# Editing a minibinder against a GatB domain protein

The target is a transamidase GatB domain protein from the Terrabacteria group, possibly a single domain of it. All structures and outcomes here come from model predictions, not from experiments.

Target sequence: MGTLDDRLTTELKEAMRAGDTTRRDVIRFLRANFKNAQIARVQAPDEGWGDGDRQVERSADRDRPLDDAEELAVVQRQIKQRQDAIEQFERAGRTDLVERERAQLAILQSYLPAGLSVEEIDALVREVIAATGASGPRDMKTVMPLLIERAAGRADSRSLSEAARRLLAGG

Starting design: GREALLRYARENVDRIARGFVESDDDYTPREVFEGVPMSLLYQFIYDTKIPVVPDRPFLDYVFRVVRRLLRENPRFREYGQ

Predicted starting complex, target first:
Amino acid sequence: MGTLDDRLTTELKEAMRAGDTTRRDVIRFLRANFKNAQIARVQAPDEGWGDGDRQVERSADRDRPLDDAEELAVVQRQIKQRQDAIEQFERAGRTDLVERERAQLAILQSYLPAGLSVEEIDALVREVIAATGASGPRDMKTVMPLLIERAAGRADSRSLSEAARRLLAGG
Amino acid sequence: GREALLRYARENVDRIARGFVESDDDYTPREVFEGVPMSLLYQFIYDTKIPVVPDRPFLDYVFRVVRRLLRENPRFREYGQ
């Protein structure tokens, strides 16, 4: 079982004791979607794997728990699905649906991997400055694409640019 | 729109319900009645980008199927209808 599912087991018990129905509902919904992803893995093999081998589908694969990467993919898909739904409900004037969905979305987003700390962002910026030879604010266009790539989604571009500006100017 | 959403529900309700019914977790009937239609709606919007909100024909259909599935499953008989 992936690490997130273990955490959700603990948090579900806590939410139920505390009467936190929003978190309970999110966790229960997410775990049902983990099960759906587990079941869906036994779709027909793609053409690239088994030109002559049709034995890849097995009941045991349906019972194999998700690993960490599979869990993260479910969380990310759920986040995107909720964002799309919120947009549609806003256009339809359904503020009751939007409010509920935003509360649940915030909980889902808390299950994404932790973002980079200020110290980690500063270290990343210094590494890129050293690698590129950047020396001043004019070099922002050179360092920012590398910062975004190396942060791998664990820091927003505003945080990266603020740190880069500070370190390039102070340097 | 509405007709595409109802067709999507007919084609996908069993697959989506399995996440609740086949889970090791003991889902309550309320959780299944709430989770299945919302999961269908989220997936429909994401897959098709067609603007919809849940409407009565969609909810009536999904609730009818969920009600039947829960009655047929011994695990859920304790909670009634």
């Amino acid at each position: 079982m992936g690490t997130l599912d273990d955490r959700l087991t603990t948090e579900l018990k806590e939410a139920m004791r505390a009467g936190d129905t929003t978190r309970r509902d999110v966790i229960r919904f997410l775990r049902a979607n983990f099960k759906n992803a587990q079941i869906a893995r036994v779709q027909a093999p793609d053409e690239g794997w088994g030109d002559g081998d049709r034995q890849v589908e097995r009941s045991a694969d349906r019972d194999r728990p998700l690993d960490d990467a599979e869990e993260l993919a479910v969380v990310q898909r759920q986040i995107k699905q909720r964002q799309d739904a919120i947009e549609q409900f806003e256009r339809a004037g359904r503020t009751d649906l939007v409010e509920r969905e935003r509360a649940q979305l915030a909980i889902l987003q808390s299950y994404l991997p932790a973002g980079l700390s200020v110290e980690e962002i500063d270290a990343l910026v210094r590494e890129v400055i050293a690698a590129t030879g950047a020396s001043g604010p004019r070099d922002m266009k050179t360092v920012m694409p590398l910062l975004i790539e190396r942060a791998a989604g664990r820091a927003d571009s505003r945080s990266l640019s603020e740190a880069a500006r500070r370190l390039l100017a102070g340097g | 729109g509405r007709e595409a959403l109802l067709r999507y529900a007919r084609e996908n309700v069993d697959r989506i319900a399995r996440g609740f019914v086949e889970s090791d977790d003991d889902y309550t009937p309320r959780e299944v009645f709430e989770g299945v239609p919302m999961s269908l709606l989220y997936q429909f919007i994401y897959d098709t980008k067609i603007p919809v909100v849940p409407d009565r024909p969609f909810l009536d259909y999904v609730f009818r199927v969920v009600r039947r599935l829960l009655r047929e499953n011994p695990r859920f008989r304790e909670y009634g209808q």

The 81-residue binder lies across a largely helical site. Its first helix meets target Ala32, Asn36 and Ile39, and the following loop reaches target Arg28 and Arg31. Its second helix runs from target Arg28 and Phe29 to the stretch between Lys80 and Phe89, also contacting Glu101, and the next loop touches target Asp84 and Phe89.

Edits always name binder residues. Each mutant is made from, and compared with, the best design so far, called the parent.

## Mutant 1: Tyr27Asp, Ile45Arg

Tyr27, in the first loop, lies against target Arg28 and Ala32 and hydrogen-bonds to their backbones. Ile45, in the second helix, rests on target Asp84 and Ala85.

The mutant is predicted to bind far worse and is dropped. Asp27 forms a salt bridge with target Arg28 but loses the backbone bonds, while Arg45 shifts to target Gln88. Binder Leu41 also leaves target Phe89. The new charge pair apparently cannot repay the lost packing, though either edit could be responsible.

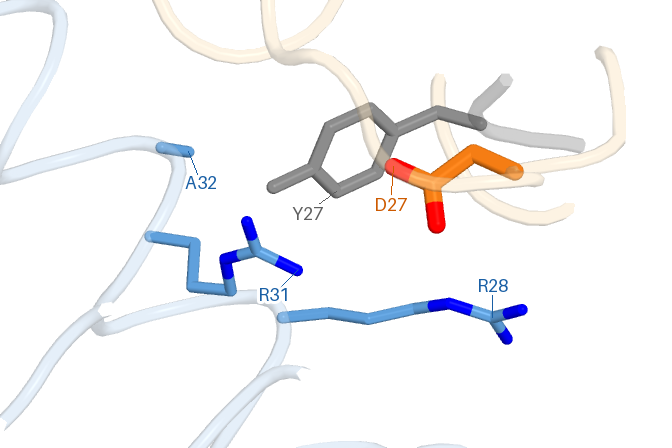
Tyr27Asp beside target Arg28, Arg31 and Ala32, with the old side chain gray, the new one orange and target residues blue. Here and below, any dashes link polar atoms that lie close in one sampled model; a bond that most other predictions lack is treated as absent in the text.

## Mutant 2: Glu22Ala, Tyr27Phe, Gln43Lys

Glu22, in the first helix, grazes target Lys35 and Ile39. Tyr27 bonds to the target backbone at Arg28 and Ala32, and Gln43, in the second helix, brushes target Asn33 and Gln81.

Predicted binding is far worse, and the model cannot place the binder reliably. Removing an acid and adding a lysine may suit this arginine- and lysine-rich site poorly, but there are no dependable contacts to confirm it.

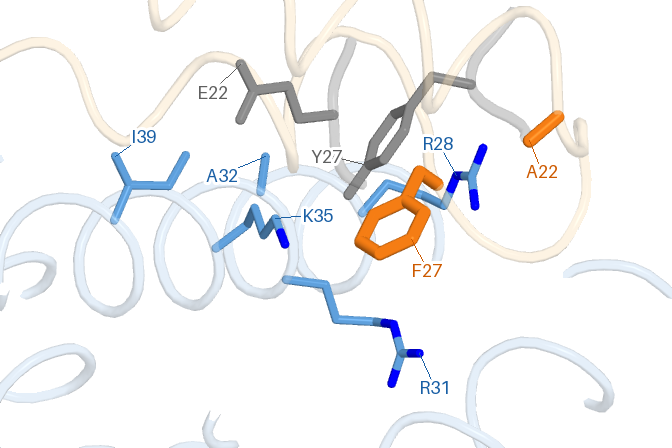
Tyr27Phe and Glu22Ala laid onto the parent's pose, near target Arg28, Arg31, Ala32, Lys35 and Ile39.

## Mutant 3: Arg18Gln, Val36Thr

Arg18, in the first helix, leans on target Ile39. Val36, in the second, has no lasting contact with the target.

This pair is predicted to bind better and becomes the parent. Gln18 keeps the Ile39 contact, and Thr36 stays off the interface. Elsewhere, binder Glu22 settles against target Lys35, Val52 hydrogen-bonds through backbone to target Gln88, and Pro54 reaches target Ala92. Binder Asp26 loses its bond to target Arg28, and Tyr27 lets go of target Ala32. Shedding a positive charge near target Lys35 may help, but neither edit is tested alone.

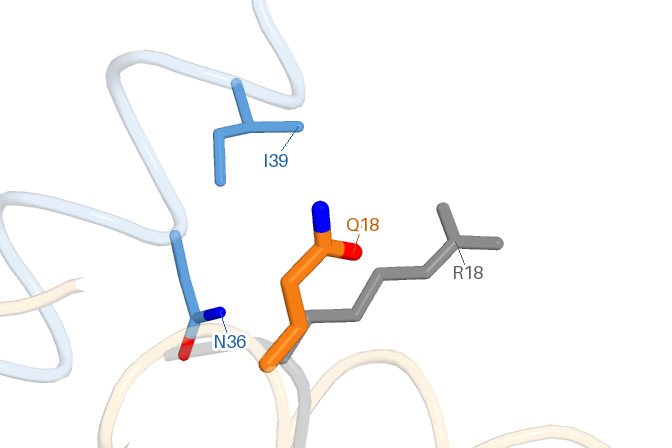
Arg18Gln with target Asn36 and Ile39.

## Mutant 4: Gly35Leu, Tyr42Leu, Tyr46His

All three positions lie in the second helix. Gly35 makes no steady contact. Tyr42 sits among target Phe29, Arg82, Ala85 and Glu101, hydrogen-bonding to the last, and Tyr46 lies along target Lys80 and Gln81.

The model predicts far worse binding, so the parent stays. Leu35 reaches target Arg28 and Phe29, and His46 adds a hydrogen bond to target Asp84. Leu42, however, loses target Ala85 and Glu101. A shorter side chain with no hydroxyl probably cannot span this pocket.

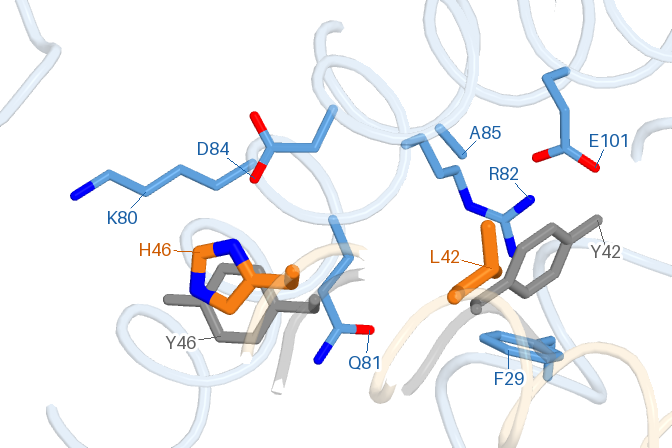
Tyr42Leu and Tyr46His among target Phe29, Lys80, Gln81, Arg82, Asp84, Ala85 and Glu101.

## Mutant 5: Asp24Gly, Tyr42Phe, Ile45Met

Asp24, in the first loop, only skims target Arg31. Tyr42 bonds to target Glu101, and Ile45 now rests on target Asp84, Ala85 and Gln88.

Together these edits are predicted to bind far worse. Gly24 holds no contact, and Met45 trades target Asp84 for Phe89. Phe42 stays in the pocket, exchanging target Phe29 for Phe89, but cannot hydrogen-bond to Glu101. The missing hydroxyl is a plausible cause, although the other edits may contribute.

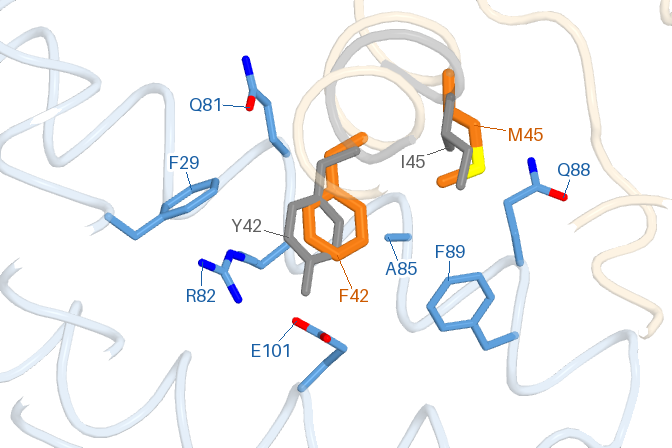
Tyr42Phe and Ile45Met with target Phe29, Gln81, Arg82, Ala85, Gln88, Phe89 and Glu101.

## Mutant 6: Phe20Tyr, Glu22Thr, Gln43Asn

In the first helix, Phe20 covers target Phe29 and Ala32, and Glu22 lies against target Lys35. Gln43 lightly touches target Asn33 and Gln81.

The result is a mutant predicted to bind far worse. Tyr20 retains Ala32 but loses Phe29, and Thr22 still touches Lys35. Asn43 gains hydrogen bonds to target Arg77 and Gln81, and backbone bonds to target Asn36 appear. These may not offset the loss of an aromatic contact and of an acid beside a lysine.

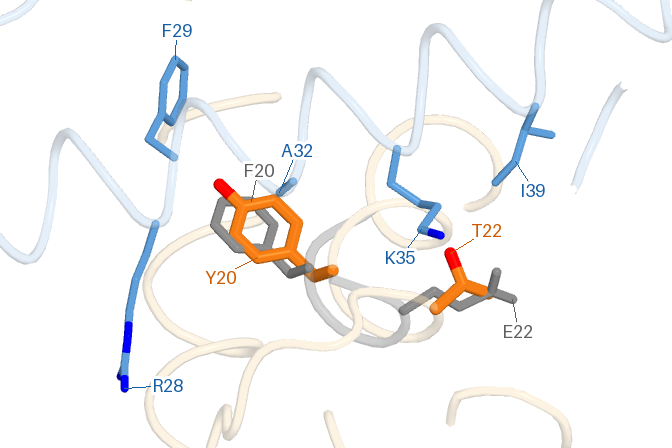
Phe20Tyr and Glu22Thr near target Arg28, Phe29, Ala32, Lys35 and Ile39.

## Mutant 7: Ser39Gln, Gln43Glu

Ser39, in the second helix, tucks against target Phe29. One turn along, Gln43 is at the fringe of target Asn33 and Gln81.

Binding is predicted to be far worse, with no trustworthy pose. Glutamine may be too large for the space beside Phe29, but the new charge at position 43 could also matter.

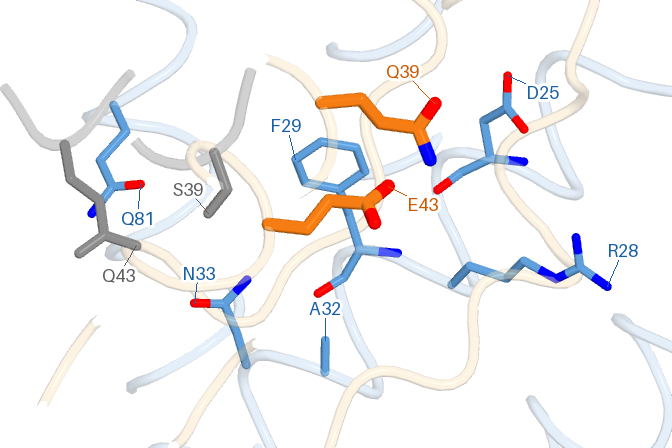
Gln43Glu and Ser39Gln laid onto the parent's pose, with target Asp25, Arg28, Phe29, Ala32, Asn33 and Gln81.

## Mutant 8: Gly35Leu, Pro51Glu

Gly35 has no steady partner, and Pro51, in the loop after the second helix, grazes target Gln88.

This mutant is predicted to bind worse and is set aside. Leu35 finds no lasting contact. Glu51 forms a salt bridge with target Arg91, while binder Pro54 loses target Leu97. Proline may hold this loop in a shape worth more than an exposed charge pair.

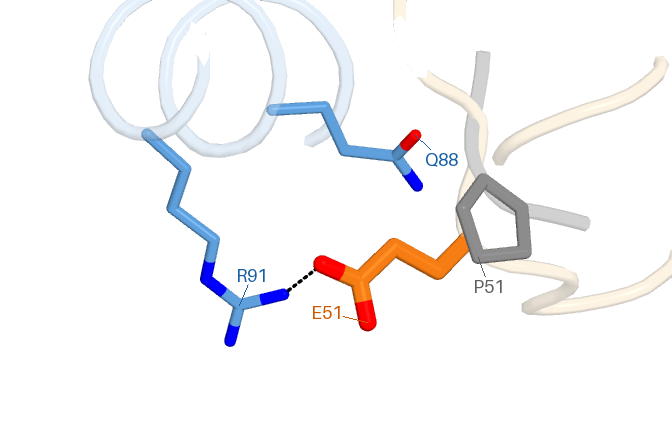
Pro51Glu with target Gln88 and Arg91.

## Mutant 9: Tyr42Leu, Tyr46His

Two edits from mutant 4 return without Gly35Leu. Tyr42 fills the pocket reaching target Glu101, and Tyr46 flanks target Lys80 and Gln81.

Again the prediction is far worse binding, so that loss does not require Leu35. His46 keeps its neighbors and bonds to target Asp84, whereas Leu42 retains only target Arg82. The underfilled pocket seems the likelier cause.

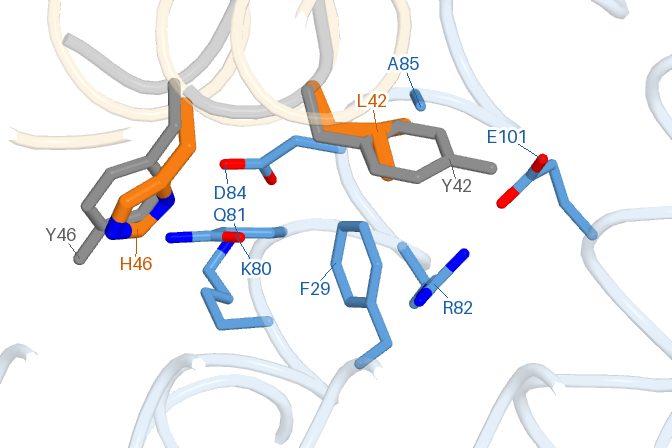
Tyr42Leu and Tyr46His beside target Phe29, Lys80, Gln81, Arg82, Asp84, Ala85 and Glu101.

## Mutant 10: Gly19Ala, Tyr27Ala

Gly19, in the first helix, skims target Ala32, Lys35 and Asn36. Tyr27 lies on target Arg28 and bonds to its backbone.

The pair is predicted to bind worse. Ala19 presses against Ala32 and Lys35, and Ala27 touches Arg28 without the hydrogen bond. Binder acids gain salt bridges to target Arg24 and Arg28, but backbone bonds to target Asn36 and Gln88 disappear. An added methyl at a close approach, or the smaller residue at 27, may shift the whole binder.

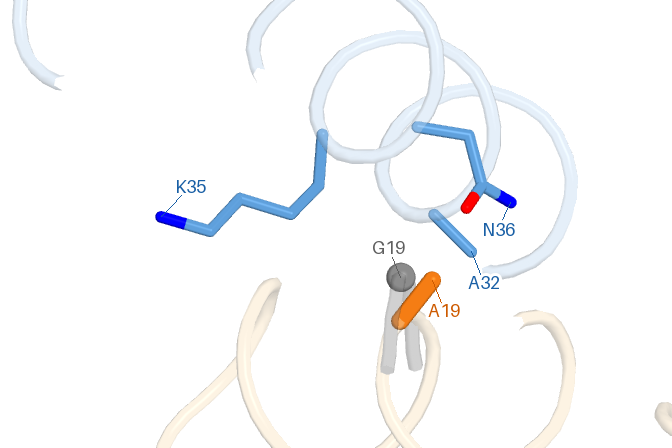
Gly19Ala with target Ala32, Lys35 and Asn36.

## Mutant 11: Glu22Lys, Asp26Val

Glu22 rests against target Lys35, while Asp26, in the first loop, has no steady contact in this parent.

No convincing pose emerges, and the mutant is predicted to bind far worse. Both edits make the binder more positive near a basic target helix, so repulsion is a reasonable guess.

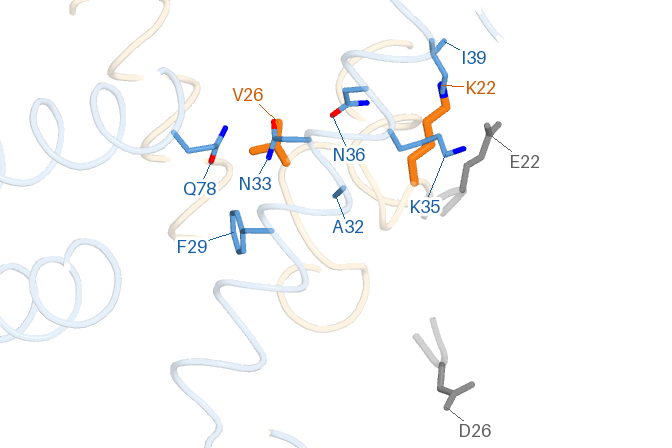
Glu22Lys and Asp26Val laid onto the parent's pose, with target Phe29, Ala32, Asn33, Lys35, Asn36, Ile39 and Gln78.

## Mutant 12: Tyr27Leu, Pro54Leu

Tyr27 contacts the side chain or backbone of target Arg28. Pro54, in the second loop, nestles among target Phe89, Ala92 and Leu97, with a backbone hydrogen bond to target Arg94.

Predicted binding is about the same, and the parent is kept. Leu27 still lies on Arg28, without the hydrogen bond. Leu54 moves to target Gln88 and Phe89, and binder Val52 loses its bond to Gln88. Nonpolar bulk may suffice at both positions, unless the edits offset each other.

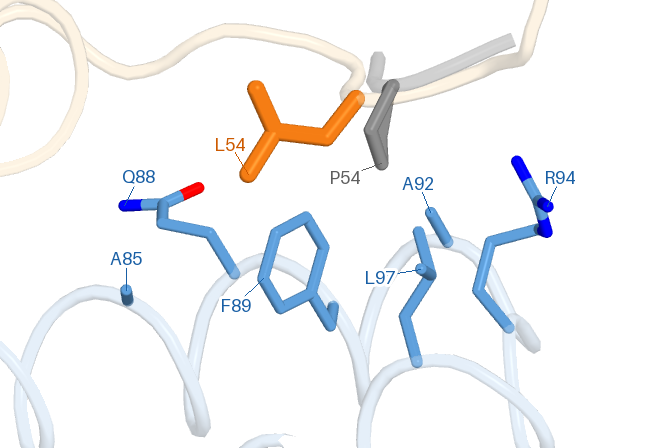
Pro54Leu with target Ala85, Gln88, Phe89, Ala92, Arg94 and Leu97.

## Mutant 13: Glu11Arg, Tyr46His, Pro57Glu

Glu11, in the first helix, and Pro57, in the third, have no steady target contacts. Tyr46 lies along target Lys80 and Gln81.

This mutant is predicted to bind better and becomes the parent. His46 keeps both contacts and adds a hydrogen bond to target Asp84, while Arg11 and Glu57 stay off the interface. That bond is the visible gain, though the other edits could act through fold or charge. The result also points toward Tyr42Leu as the liability in mutants 4 and 9.

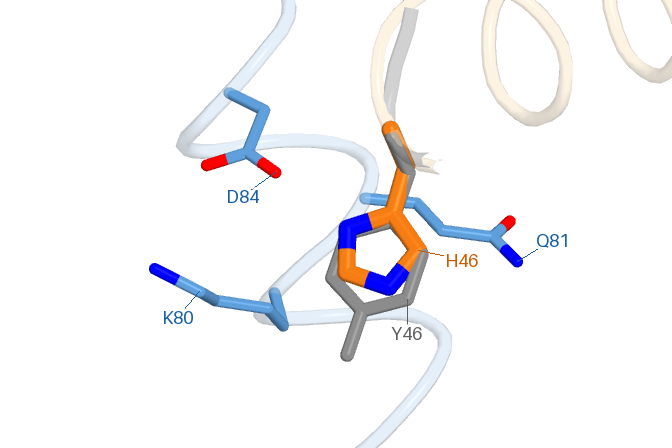
Tyr46His with target Lys80, Gln81 and Asp84.

## Mutant 14: Gly35Leu, Pro51Glu

The edits of mutant 8 are applied to the new parent, where Gly35 brushes target Phe29 and Pro51 brushes target Gln88.

Once more they are predicted to bind worse. Leu35 adds little, and Glu51 contacts Gln88 and pairs with target Arg91. Despite some gains around target Phe29, Ala32 and Asn36, binder Val52 loses packing with Gln88 and Pro54 leaves target Phe89. This again suggests a disturbed loop.

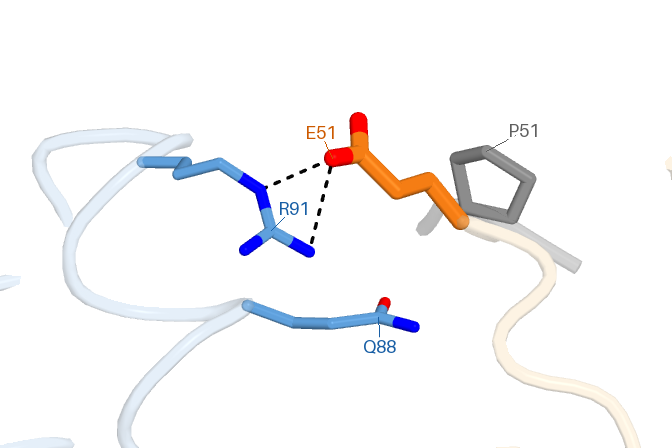
Pro51Glu beside target Gln88 and Arg91.

## Mutant 15: Lys49Val, Val52Tyr, Leu59Gln

In the second loop, Lys49 forms a salt bridge with target Asp84, and Val52 lies against target Gln88 with a backbone hydrogen bond. Leu59, in the third helix, grazes target Arg94 and Leu97.

The mutant is predicted to bind far worse and has no reliable placement. Valine cannot keep the salt bridge, tyrosine may crowd Gln88, and glutamine may weaken the binder's core. Their effects cannot be separated.

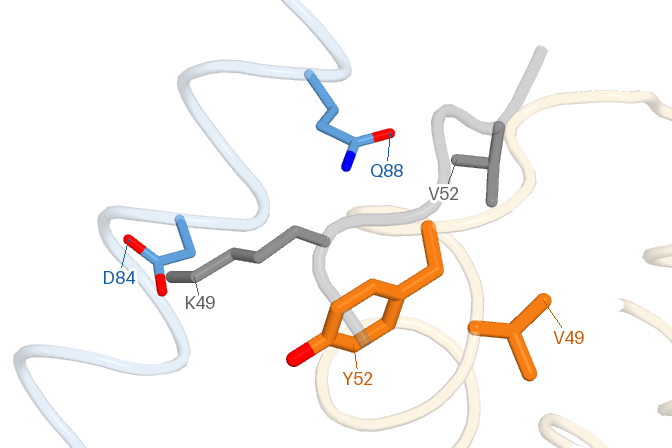
Val52Tyr and Lys49Val laid onto the parent's pose, with target Asp84 and Gln88.

## The final design

Mutant 13 is the best overall, carrying Glu11Arg, Arg18Gln, Val36Thr, Tyr46His and Pro57Glu. It is predicted to bind far better than the start, with a confidently modelled interface.

Final design: GREALLRYARRNVDRIAQGFVESDDDYTPREVFEGTPMSLLYQFIHDTKIPVVPDREFLDYVFRVVRRLLRENPRFREYGQ

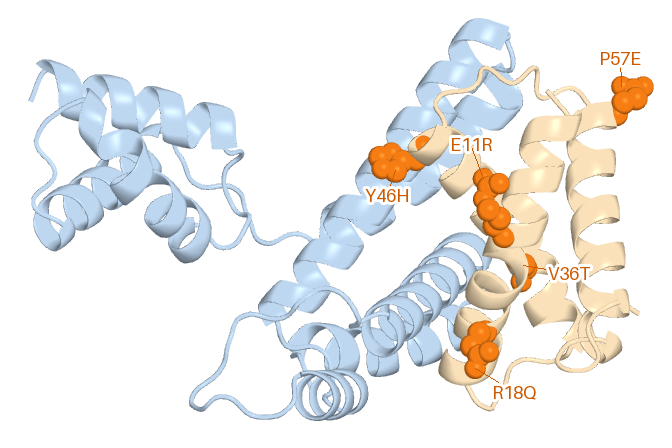
The final complex, with the target pale blue, the binder pale orange and side chains that differ from the start as orange spheres.

## What this target wants

Because edits came in groups, these preferences are inferences. The predictions favor tyrosine at binder position 42, filling the pocket of target Phe29, Arg82 and Ala85 and bonding to Glu101. Nearby, they favor Ile45 over target Ala85, with His46 and Lys49 engaging target Asp84. Target Phe29 is best served here by binder Phe20 and a small residue at 39.

Along the target's basic helix, the favored binder has neutral Gln18, small Gly19, and acidic Glu22 and Glu31. Position 27 appears to accept tyrosine or leucine against target Arg28. The second loop does well with Pro51, backbone bonds to target Gln88, and a nonpolar residue at 54 against target Phe89.

The predictions argue against shrinking Tyr42 or removing its hydroxyl, adding positive charge near target Lys35, and trading close packing for exposed salt bridges. Even light contacts deserve care, since every mutant that replaces binder Glu22 or Gln43 is predicted to bind far worse.